Client: The target is holo-[acyl-carrier-protein] synthase from an unclassified Candidatus Omnitrophota organism, possibly just one domain: MKKNTSKKNPNQAIGIDIVEIKRLARVSKKWGRGFLDKVYTPRELSYANSKRFPYQHLAARFAAKEAIFKALGEVEDNFVGWKNVEILNDAYGKPLVVWHGTAEKVRKKRKLKDVVVSLSHTENYAVASAMLIF

The starting nanobody, numbered sequentially like the target, is: QVQLVESGGGLVQPGGSLRLSCVASGFDLSSYSMNWFRQAPGKEREFVAGVRRDGDTLYYADSVKGRFTVSRDDAKNTVYLQMNSLKPEDTGVYYCKRDFSLNGPELWGQGTQVTVSS

Predicted starting complex, target first:
């Protein structure tokens, strides 16, 4: 993939997404474990289920993955894979992104230097933003 | 009930062209991003091309860029893959995939065989 044009391929890209927590909960219950297992890694599920309100954390991670996919834009992002963009936390609760499988191939091909993710939620909504630095 | 059905595959000589169709039944195509994958014998299924649900964002694997064109016609509930300048390495079973979303889980078609052989 040729992406090295200065003005039409900037050094930074931003994505944002908002998720209604109740809707994610409804989808999770309606479509069962198949939905959760396609979107989330075991570590992400374990983290969220350790919290008092698991769906807030699951919705935030869903939004984070979507924000990253949007920021990746016109590259081969539909084979990036939801589980291949894993959202974890460091010891202080800061979001960390771990790339796997085809997402790792995309990261290397795009020469992605860094990704910064910020998450927030209310009782009803989770929002995430992602900035990709190339 | 809810399904994707691919068609248009066949045997073609190198340099030839084929147009694949993927007809969606039981759901509204306009609510989903749609993709084409392929699987060569003895290999894993690989991404070929995709179109976001907005209809304007198209993306391609490097191996097919410039040769293949993906499109969607939401009024006909159909996704197309125009394949030009076909090479023997394009041989495989081509699958249409509906990406999962909060509207529903992912869905795969049954596949259509494409064989590029002299």
């Amino acid at each position: 993939m040729k992406k090295n044009t200065s003005k039409k391929n900037p050094n930074q890209a931003i994505g944002i997404d908002i998720v209604e927590i109740k809707r994610l909960a409804r989808v999770s219950k309606k479509w069962g474990r198949g939905f959760l297992d396609k979107v989330y890694t075991p570590r992400e599920l374990s983290y969220a289920n350790s919290k008092r309100f698991p769906y807030q954390h699951l919705a935030a991670r869903f939004a984070a993955k979507e924000a990253i996919f949007k920021a990746l834009g016109e590259v081969e992002d539909n084979f990036v894979g939801w589980k291949n963009v894993e959202i974890l936390n460091d010891a202080y609760g800061k979001p960390l992104v771990v790339w796997h499988g085809t997402a790792e191939k995309v990261r290397k091909k795009r020469k992605l230097k860094d990704v910064v993710v910020s998450l927030s939620h209310t009782e009803n909504y989770a929002v995430a933003s992602a900035m990709l630095i190339f | 009930q809810v399904q994707l059905v691919e068609s248009g595959g066949g045997l073609v000589q190198p340099g030839g062209s084929l147009r694949l169709s993927c007809v969606a039944s039981g759901f509204d195509l306009s609510s989903y991003s749609m993709n084409w994958f392929r699987q060569a014998p003895g290999k894993e299924r690989e991404f070929v091309a995709g179109v976001r649900r907005d209809g304007d964002t198209l993306y391609y694997a490097d191996s097919v860029k410039g040769r293949f064109t993906v499109s969607r016609d939401d009024a006909k509930n159909t996704v197309y893959l125009q394949m030009n300048s076909l090479k023997p390495e394009d041989t495989g079973v081509y699958y249409c995939k509906r990406d999962f979303s909060l509207n529903g889980p992912e869905l795969w078609g049954q596949g259509t065989q494409v064989t590029v052989s002299s």

How does it sit?

Consultant: Every structure and binding effect here is computed, not measured. In CDR3, Phe100 and Leu102 rest on a hydrophobic, largely helical target patch around Phe35 and Phe62. The binder's Asn103 hydrogen-bonds to target Arg23, and its Glu106 pairs with Lys38. Framework Phe47 lies against target Glu76, Asn78 and Phe79, while CDR2's Arg52 forms a salt bridge with Asp77.

Client: What does Glu106Asp do in CDR3?

Consultant: The modelled interface deteriorates. Glu106 lies against target Lys38 and pairs with its charge. Aspartate keeps the charge with less reach, but this mutant has no reliable pose, so the cause is uncertain.

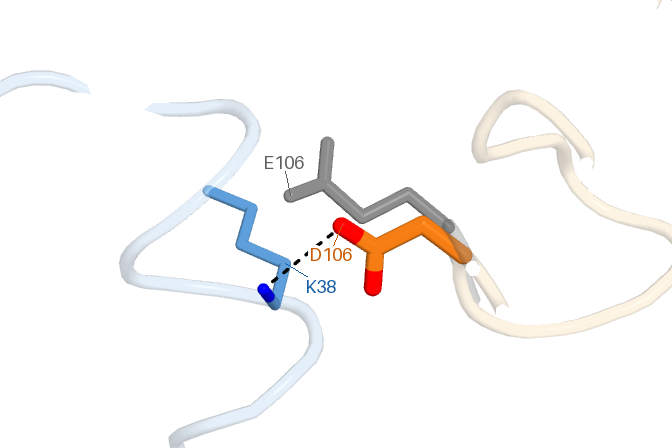
Glu106Asp beside target Lys38, with the old side chain gray, the new one orange and target residues blue. Only one of the repeated predictions is pictured each time, with dashes for its possible hydrogen bonds; the discussion ignores those that don't recur across predictions.

Client: And Leu102Met, in the same loop?

Consultant: The modelled interface holds about level, so the parent sequence stays. Methionine keeps leucine's contacts with target Arg23, Leu24, Val27, Phe35 and Phe62, and adds Val19. However, the pose shifts, the backbone hydrogen bond to Arg23 goes, and binder Phe100 leaves Phe62. Gains and losses may cancel.

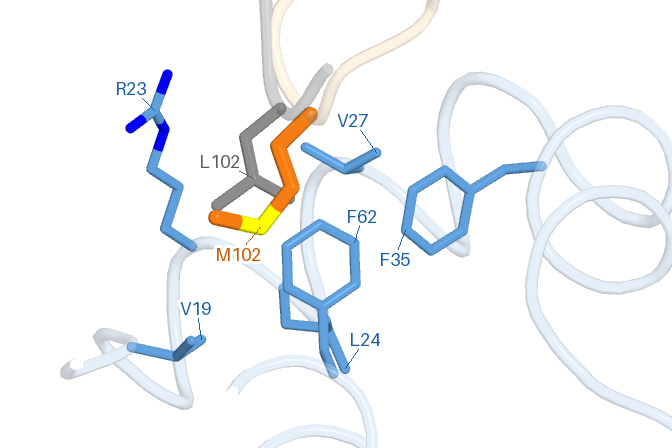
Leu102Met with target Val19, Arg23, Leu24, Val27, Phe35 and Phe62.

Client: What about Leu102Phe?

Consultant: Here the modelled interface deteriorates, and no dependable pose emerges. A rigid ring may fit poorly where leucine and flexible methionine both settle.

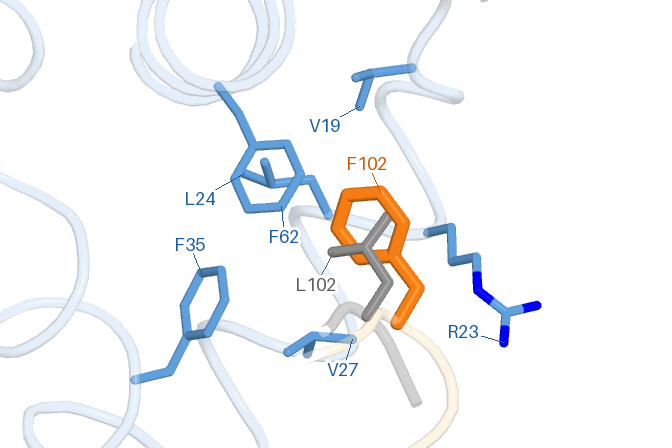
Leu102Phe among target Leu24, Val27, Phe35 and Phe62.

Client: Suppose Tyr59Lys in CDR2 accompanies Glu106Asp?

Consultant: The modelled interface improves, and this mutant becomes the parent sequence. Tyr59 grazes target Glu74, Val75 and Asp77; lysine grazes only the latter two. Asp106 keeps the salt bridge to Lys38. Since Glu106Asp alone does harm, lysine may help by bringing positive charge near an acidic stretch, though it is never tried alone.

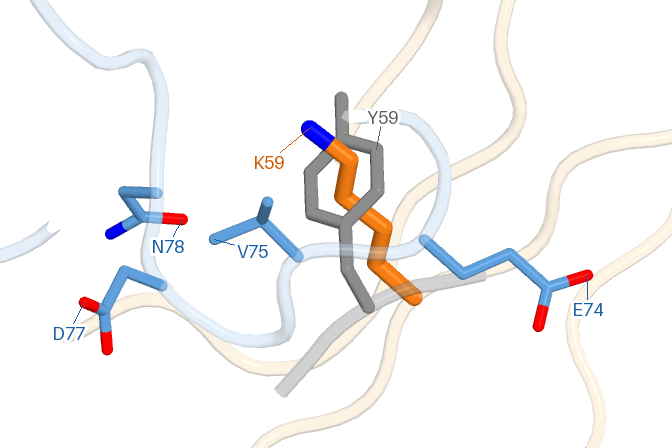
Tyr59Lys near target Glu74, Val75, Asp77 and Asn78.

Client: How do Leu102Trp and Pro105Leu fare together in CDR3?

Consultant: They make the modelled interface deteriorate sharply. Leucine's fit in the hydrophobic patch and proline's contact with target Trp31 give way to an uncertain pose. Tryptophan's bulk or the loss of proline's rigidity could be responsible.

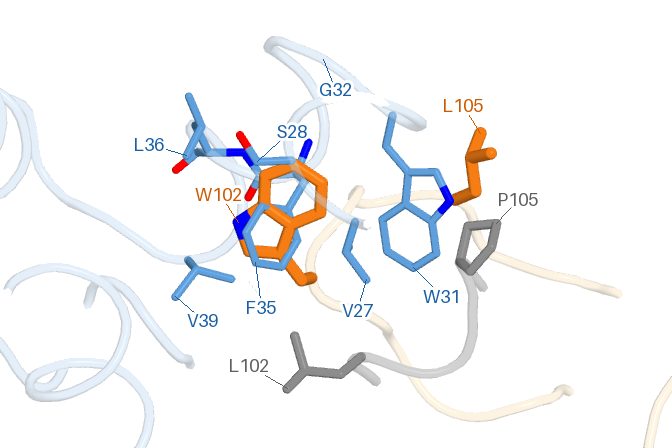
Leu102Trp and Pro105Leu overlaid on the earlier pose, near target Val27, Trp31 and Phe35.

Client: What happens with Phe100Ala in CDR3?

Consultant: The modelled interface deteriorates greatly, with no trustworthy pose. Phe100 nestles against target Trp31, Phe35, Lys38, Val39 and Trp82. Alanine's methyl group presumably cannot fill that space.

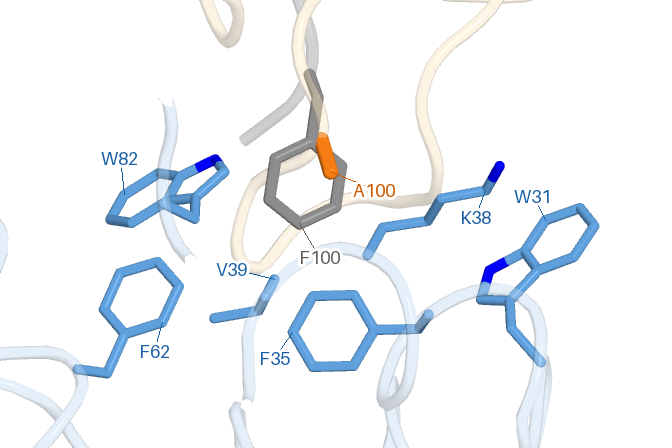
Phe100Ala with target Trp31, Phe35, Lys38, Val39, Phe62 and Trp82.

Client: And Arg52Ile in CDR2?

Consultant: A large deterioration of the modelled interface follows, leaving the placement unresolved. In this parent sequence, Arg52 only brushes target Phe69, Lys70 and Gly73, so its contacts don't explain the loss.

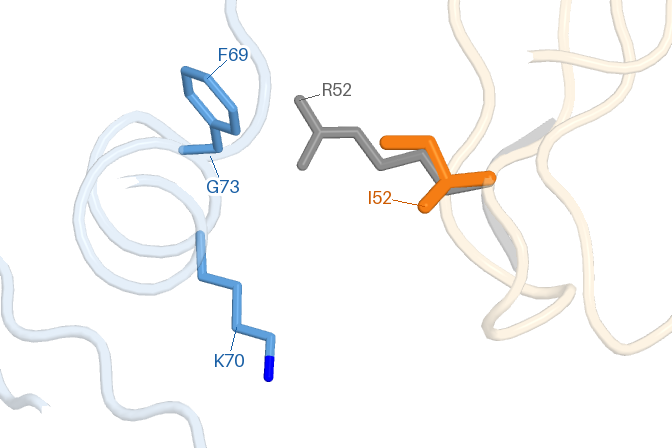
Arg52Ile overlaid on the earlier pose, near target Phe69, Lys70 and Gly73.

Client: What of Ser101Leu with Asn103Leu, both in CDR3?

Consultant: The modelled interface deteriorates heavily, and the pose becomes uncertain. Ser101 skims target Trp31, and Asn103 hydrogen-bonds to Arg23. Leucine side chains cannot hydrogen-bond and might crowd the loop, but neither swap is isolated.

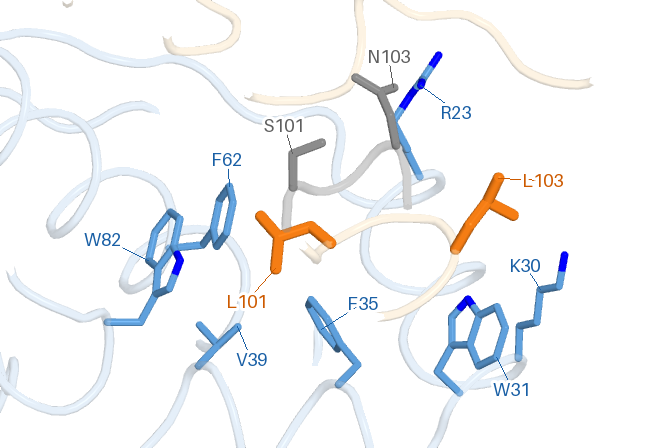
Ser101Leu and Asn103Leu near target Arg23, Trp31 and Phe35.

Client: How about Asn103Tyr alone?

Consultant: It improves the modelled interface and joins the parent sequence. Tyrosine trades the hydrogen bond for packing against target Arg23, and aromatic rings often suit arginine's flat end. Elsewhere, binder Asn35 and Phe47 engage Val75, and Arg52 pairs with Glu66, although Asp106 loses its Lys38 bridge. The benefit may therefore be partly indirect.

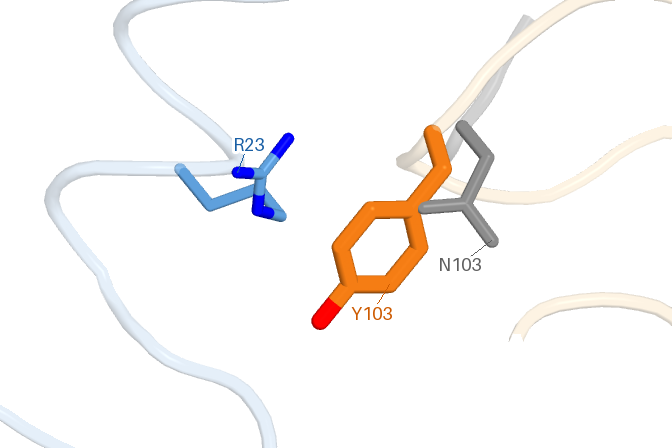
Asn103Tyr beside target Arg23.

Client: What does Arg52Thr do in that background?

Consultant: The modelled interface deteriorates severely, with no credible pose. Arg52 now bridges to target Glu66 and Asp77, lies against Lys70 and Val75, and hydrogen-bonds to Glu74's backbone. Threonine, like isoleucine, lacks the length and charge this probably requires.

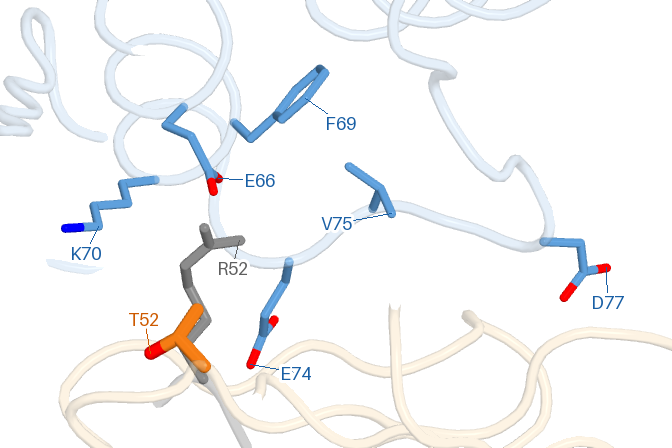
Arg52Thr with target Glu66, Lys70, Glu74, Val75 and Asp77.

Client: And Leu102Ile with Gly104Leu in CDR3?

Consultant: Again the modelled interface deteriorates greatly, and the binder finds no convincing position. In the parent sequence, Leu102 sits in the hydrophobic patch and Gly104 just reaches target Trp31. Isoleucine's branching near the backbone, or losing glycine's flexibility, could distort the loop.

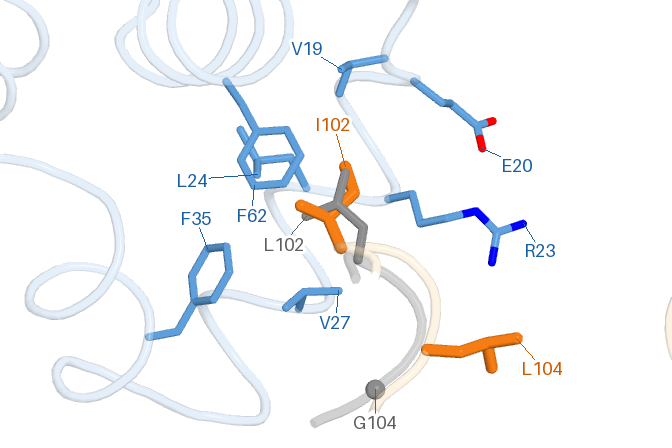
Leu102Ile and Gly104Leu near target Arg23, Val27, Phe35 and Phe62.

Client: What about the CDR3 neighbours Asp99Phe and Phe100Val?

Consultant: Together they make the modelled interface deteriorate steeply. Phe99 meets target Trp82, replacing an aspartate near Glu76 and Asp77, while the smaller Val100 no longer reaches Phe62. The pose shifts, and binder Asn35 and Phe47 lose Val75. Shrinking position 100 is a plausible cause, given the alanine mutant, but either swap could contribute.

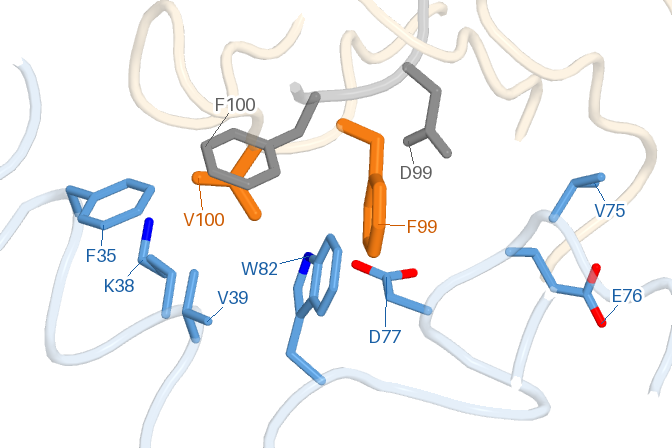
Asp99Phe and Phe100Val near target Phe35, Val39, Glu76, Asp77 and Trp82.

Client: Suppose Gly50Ser in CDR2 comes with Leu102Phe?

Consultant: The modelled interface deteriorates drastically, and no pose is reliable. Gly50 lies just within reach of target Val75, perhaps leaving little room for serine. Leu102Phe is already unfavorable alone in the starting design, so serine's share is unclear.

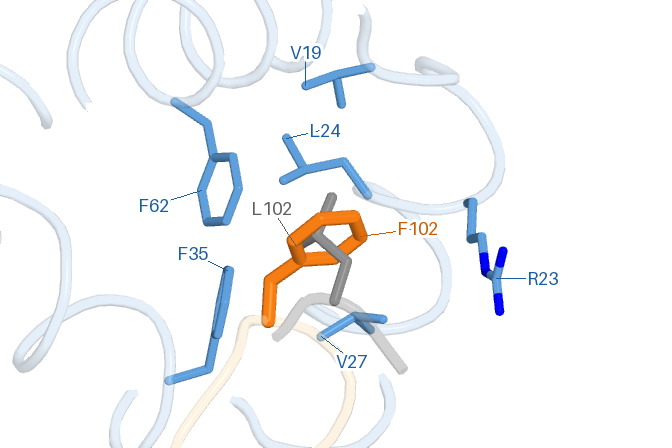
Leu102Phe with target Val19, Arg23, Val27, Phe35 and Phe62.

Client: How do Leu102Pro and Asp106Ile do?

Consultant: The deterioration in the modelled interface is large. Proline touches target Leu24, Val39 and Phe62 but gives up Arg23, Val27 and Phe35. Ile106 loses aspartate's hydrogen bond to Asn78 and finds no lasting partner. Binder Lys97 also parts from Glu76, suggesting the disturbance spreads.

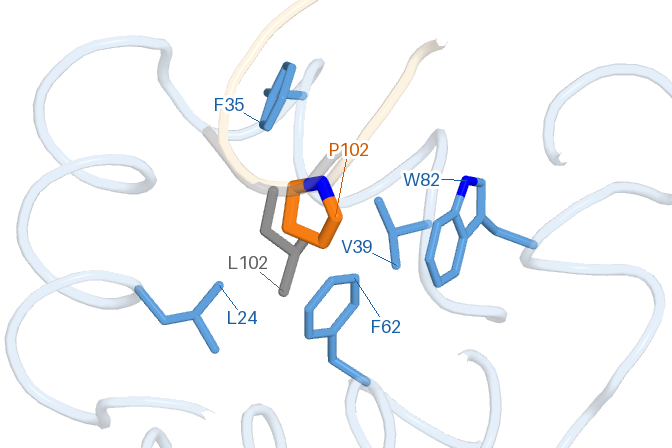
Leu102Pro near target Leu24, Val39 and Phe62, with the old binder overlaid on the new pose.

Client: And Leu102Ile paired with Gly104Ser?

Consultant: The modelled interface deteriorates markedly. Isoleucine touches only target Leu24 and Phe62, against leucine's Arg23, Val27, Phe35 and Phe62. Ser104 makes no stable contact, and binder Arg53 loses its bridge to Glu66. Poorer filling of the patch may matter, though Leu102Ile never appears with glycine retained.

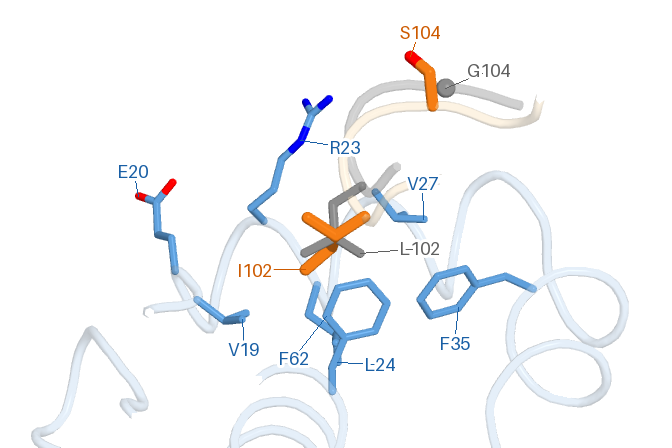
Leu102Ile and Gly104Ser near target Leu24, Val27, Phe35 and Phe62.

Client: What does Lys97Asp do at the base of CDR3?

Consultant: It makes the modelled interface deteriorate sharply, leaving no dependable pose. Lys97 forms a salt bridge with target Glu76, so reversing the charge likely turns attraction into repulsion.

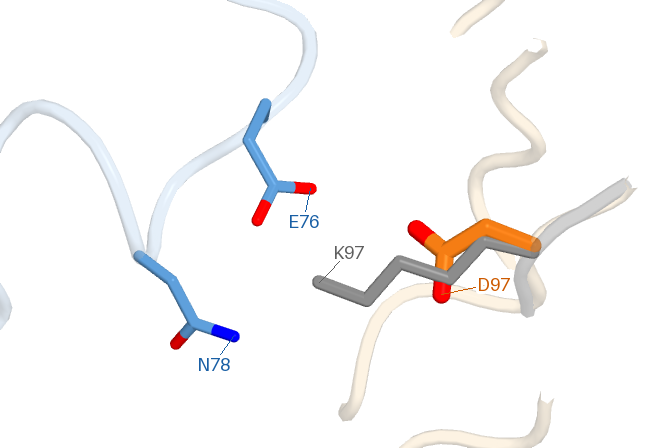
Lys97Asp overlaid on the earlier pose, near target Glu76 and Asn78.

Client: And Pro105Met?

Consultant: The modelled interface deteriorates. Methionine keeps proline's contact with target Trp31 and adds Phe35, but binder Asn35 and Asp106 lose hydrogen bonds and Arg53 loses its salt bridge. Proline's restraint on the loop may be worth more than extra packing.

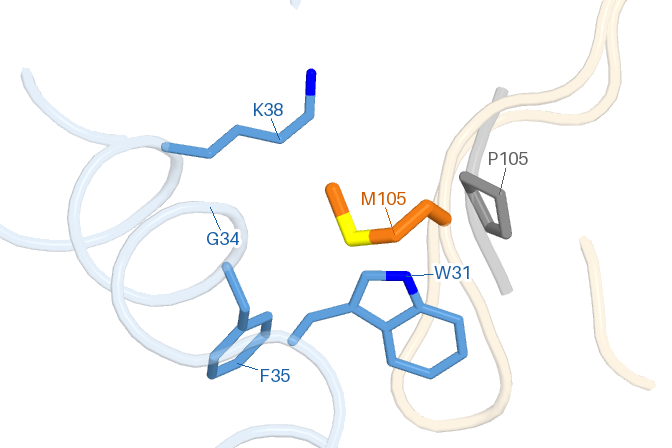
Pro105Met with target Trp31, Gly34, Phe35 and Lys38.

Client: What about Asp99Val?

Consultant: The modelled interface improves greatly, and the swap is kept. Asp99 hydrogen-bonds to target Asp77's backbone, but holds a negative charge beside Glu76 and Asp77. Valine only grazes that stretch, so relief of repulsion is the likely benefit. Binder Phe37 and Phe47 also gain Phe79, and Lys59 gains Glu74, although the Arg52 bridge to Asp77 and the Arg53 bridge to Glu66 are lost.

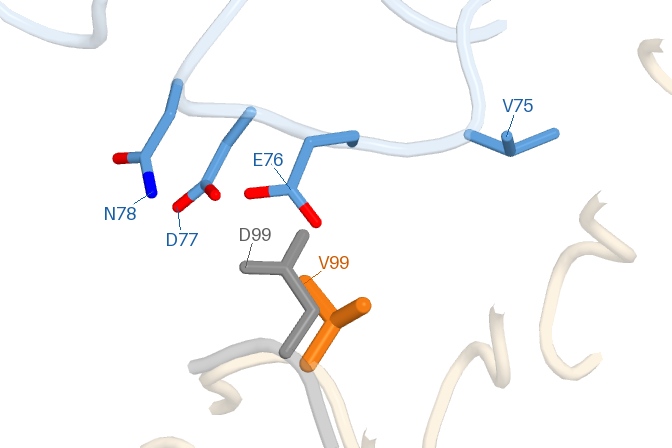
Asp99Val near target Val75, Glu76, Asp77 and Asn78.

Client: Which design comes out best?

Consultant: The one carrying Tyr59Lys, Asp99Val, Asn103Tyr and Glu106Asp, whose modelled interface is confident and far better than the starting one: QVQLVESGGGLVQPGGSLRLSCVASGFDLSSYSMNWFRQAPGKEREFVAGVRRDGDTLKYADSVKGRFTVSRDDAKNTVYLQMNSLKPEDTGVYYCKRVFSLYGPDLWGQGTQVTVSS

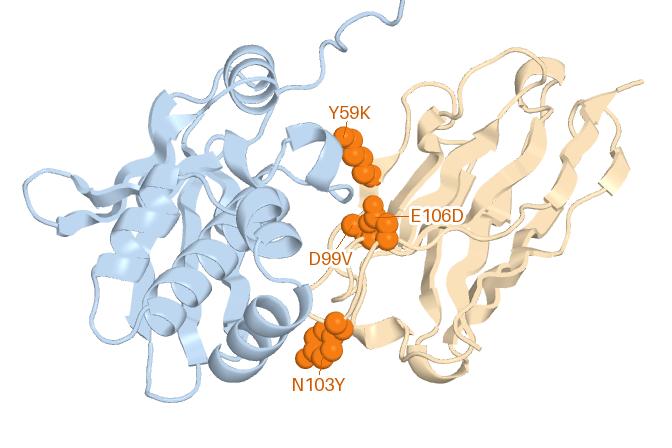
The final complex, with the target pale blue, the binder pale orange and changed side chains as orange spheres.

Client: So what does this target want from a binder?

Consultant: The predictions favor hydrophobic CDR3 side chains against the target's Phe35 and Phe62 patch: phenylalanine at 100, and leucine at 102, where methionine is tolerated. They also favor Tyr103 against target Arg23, and keeping Pro105.

Around the target's acidic residues, they favor positive binder charges, with Arg52 meeting Glu66, Lys97 meeting Glu76 and probably Lys59 meeting Glu74, plus a neutral valine at 99. Framework Phe37 and Phe47 cover target Phe79.

They disfavor acids at 97 or 99, short uncharged residues at 52, a small side chain at 100 and an aromatic ring at 102. Replacing Gly50, Ser101 or Gly104 also looks risky, though that evidence comes only from paired swaps.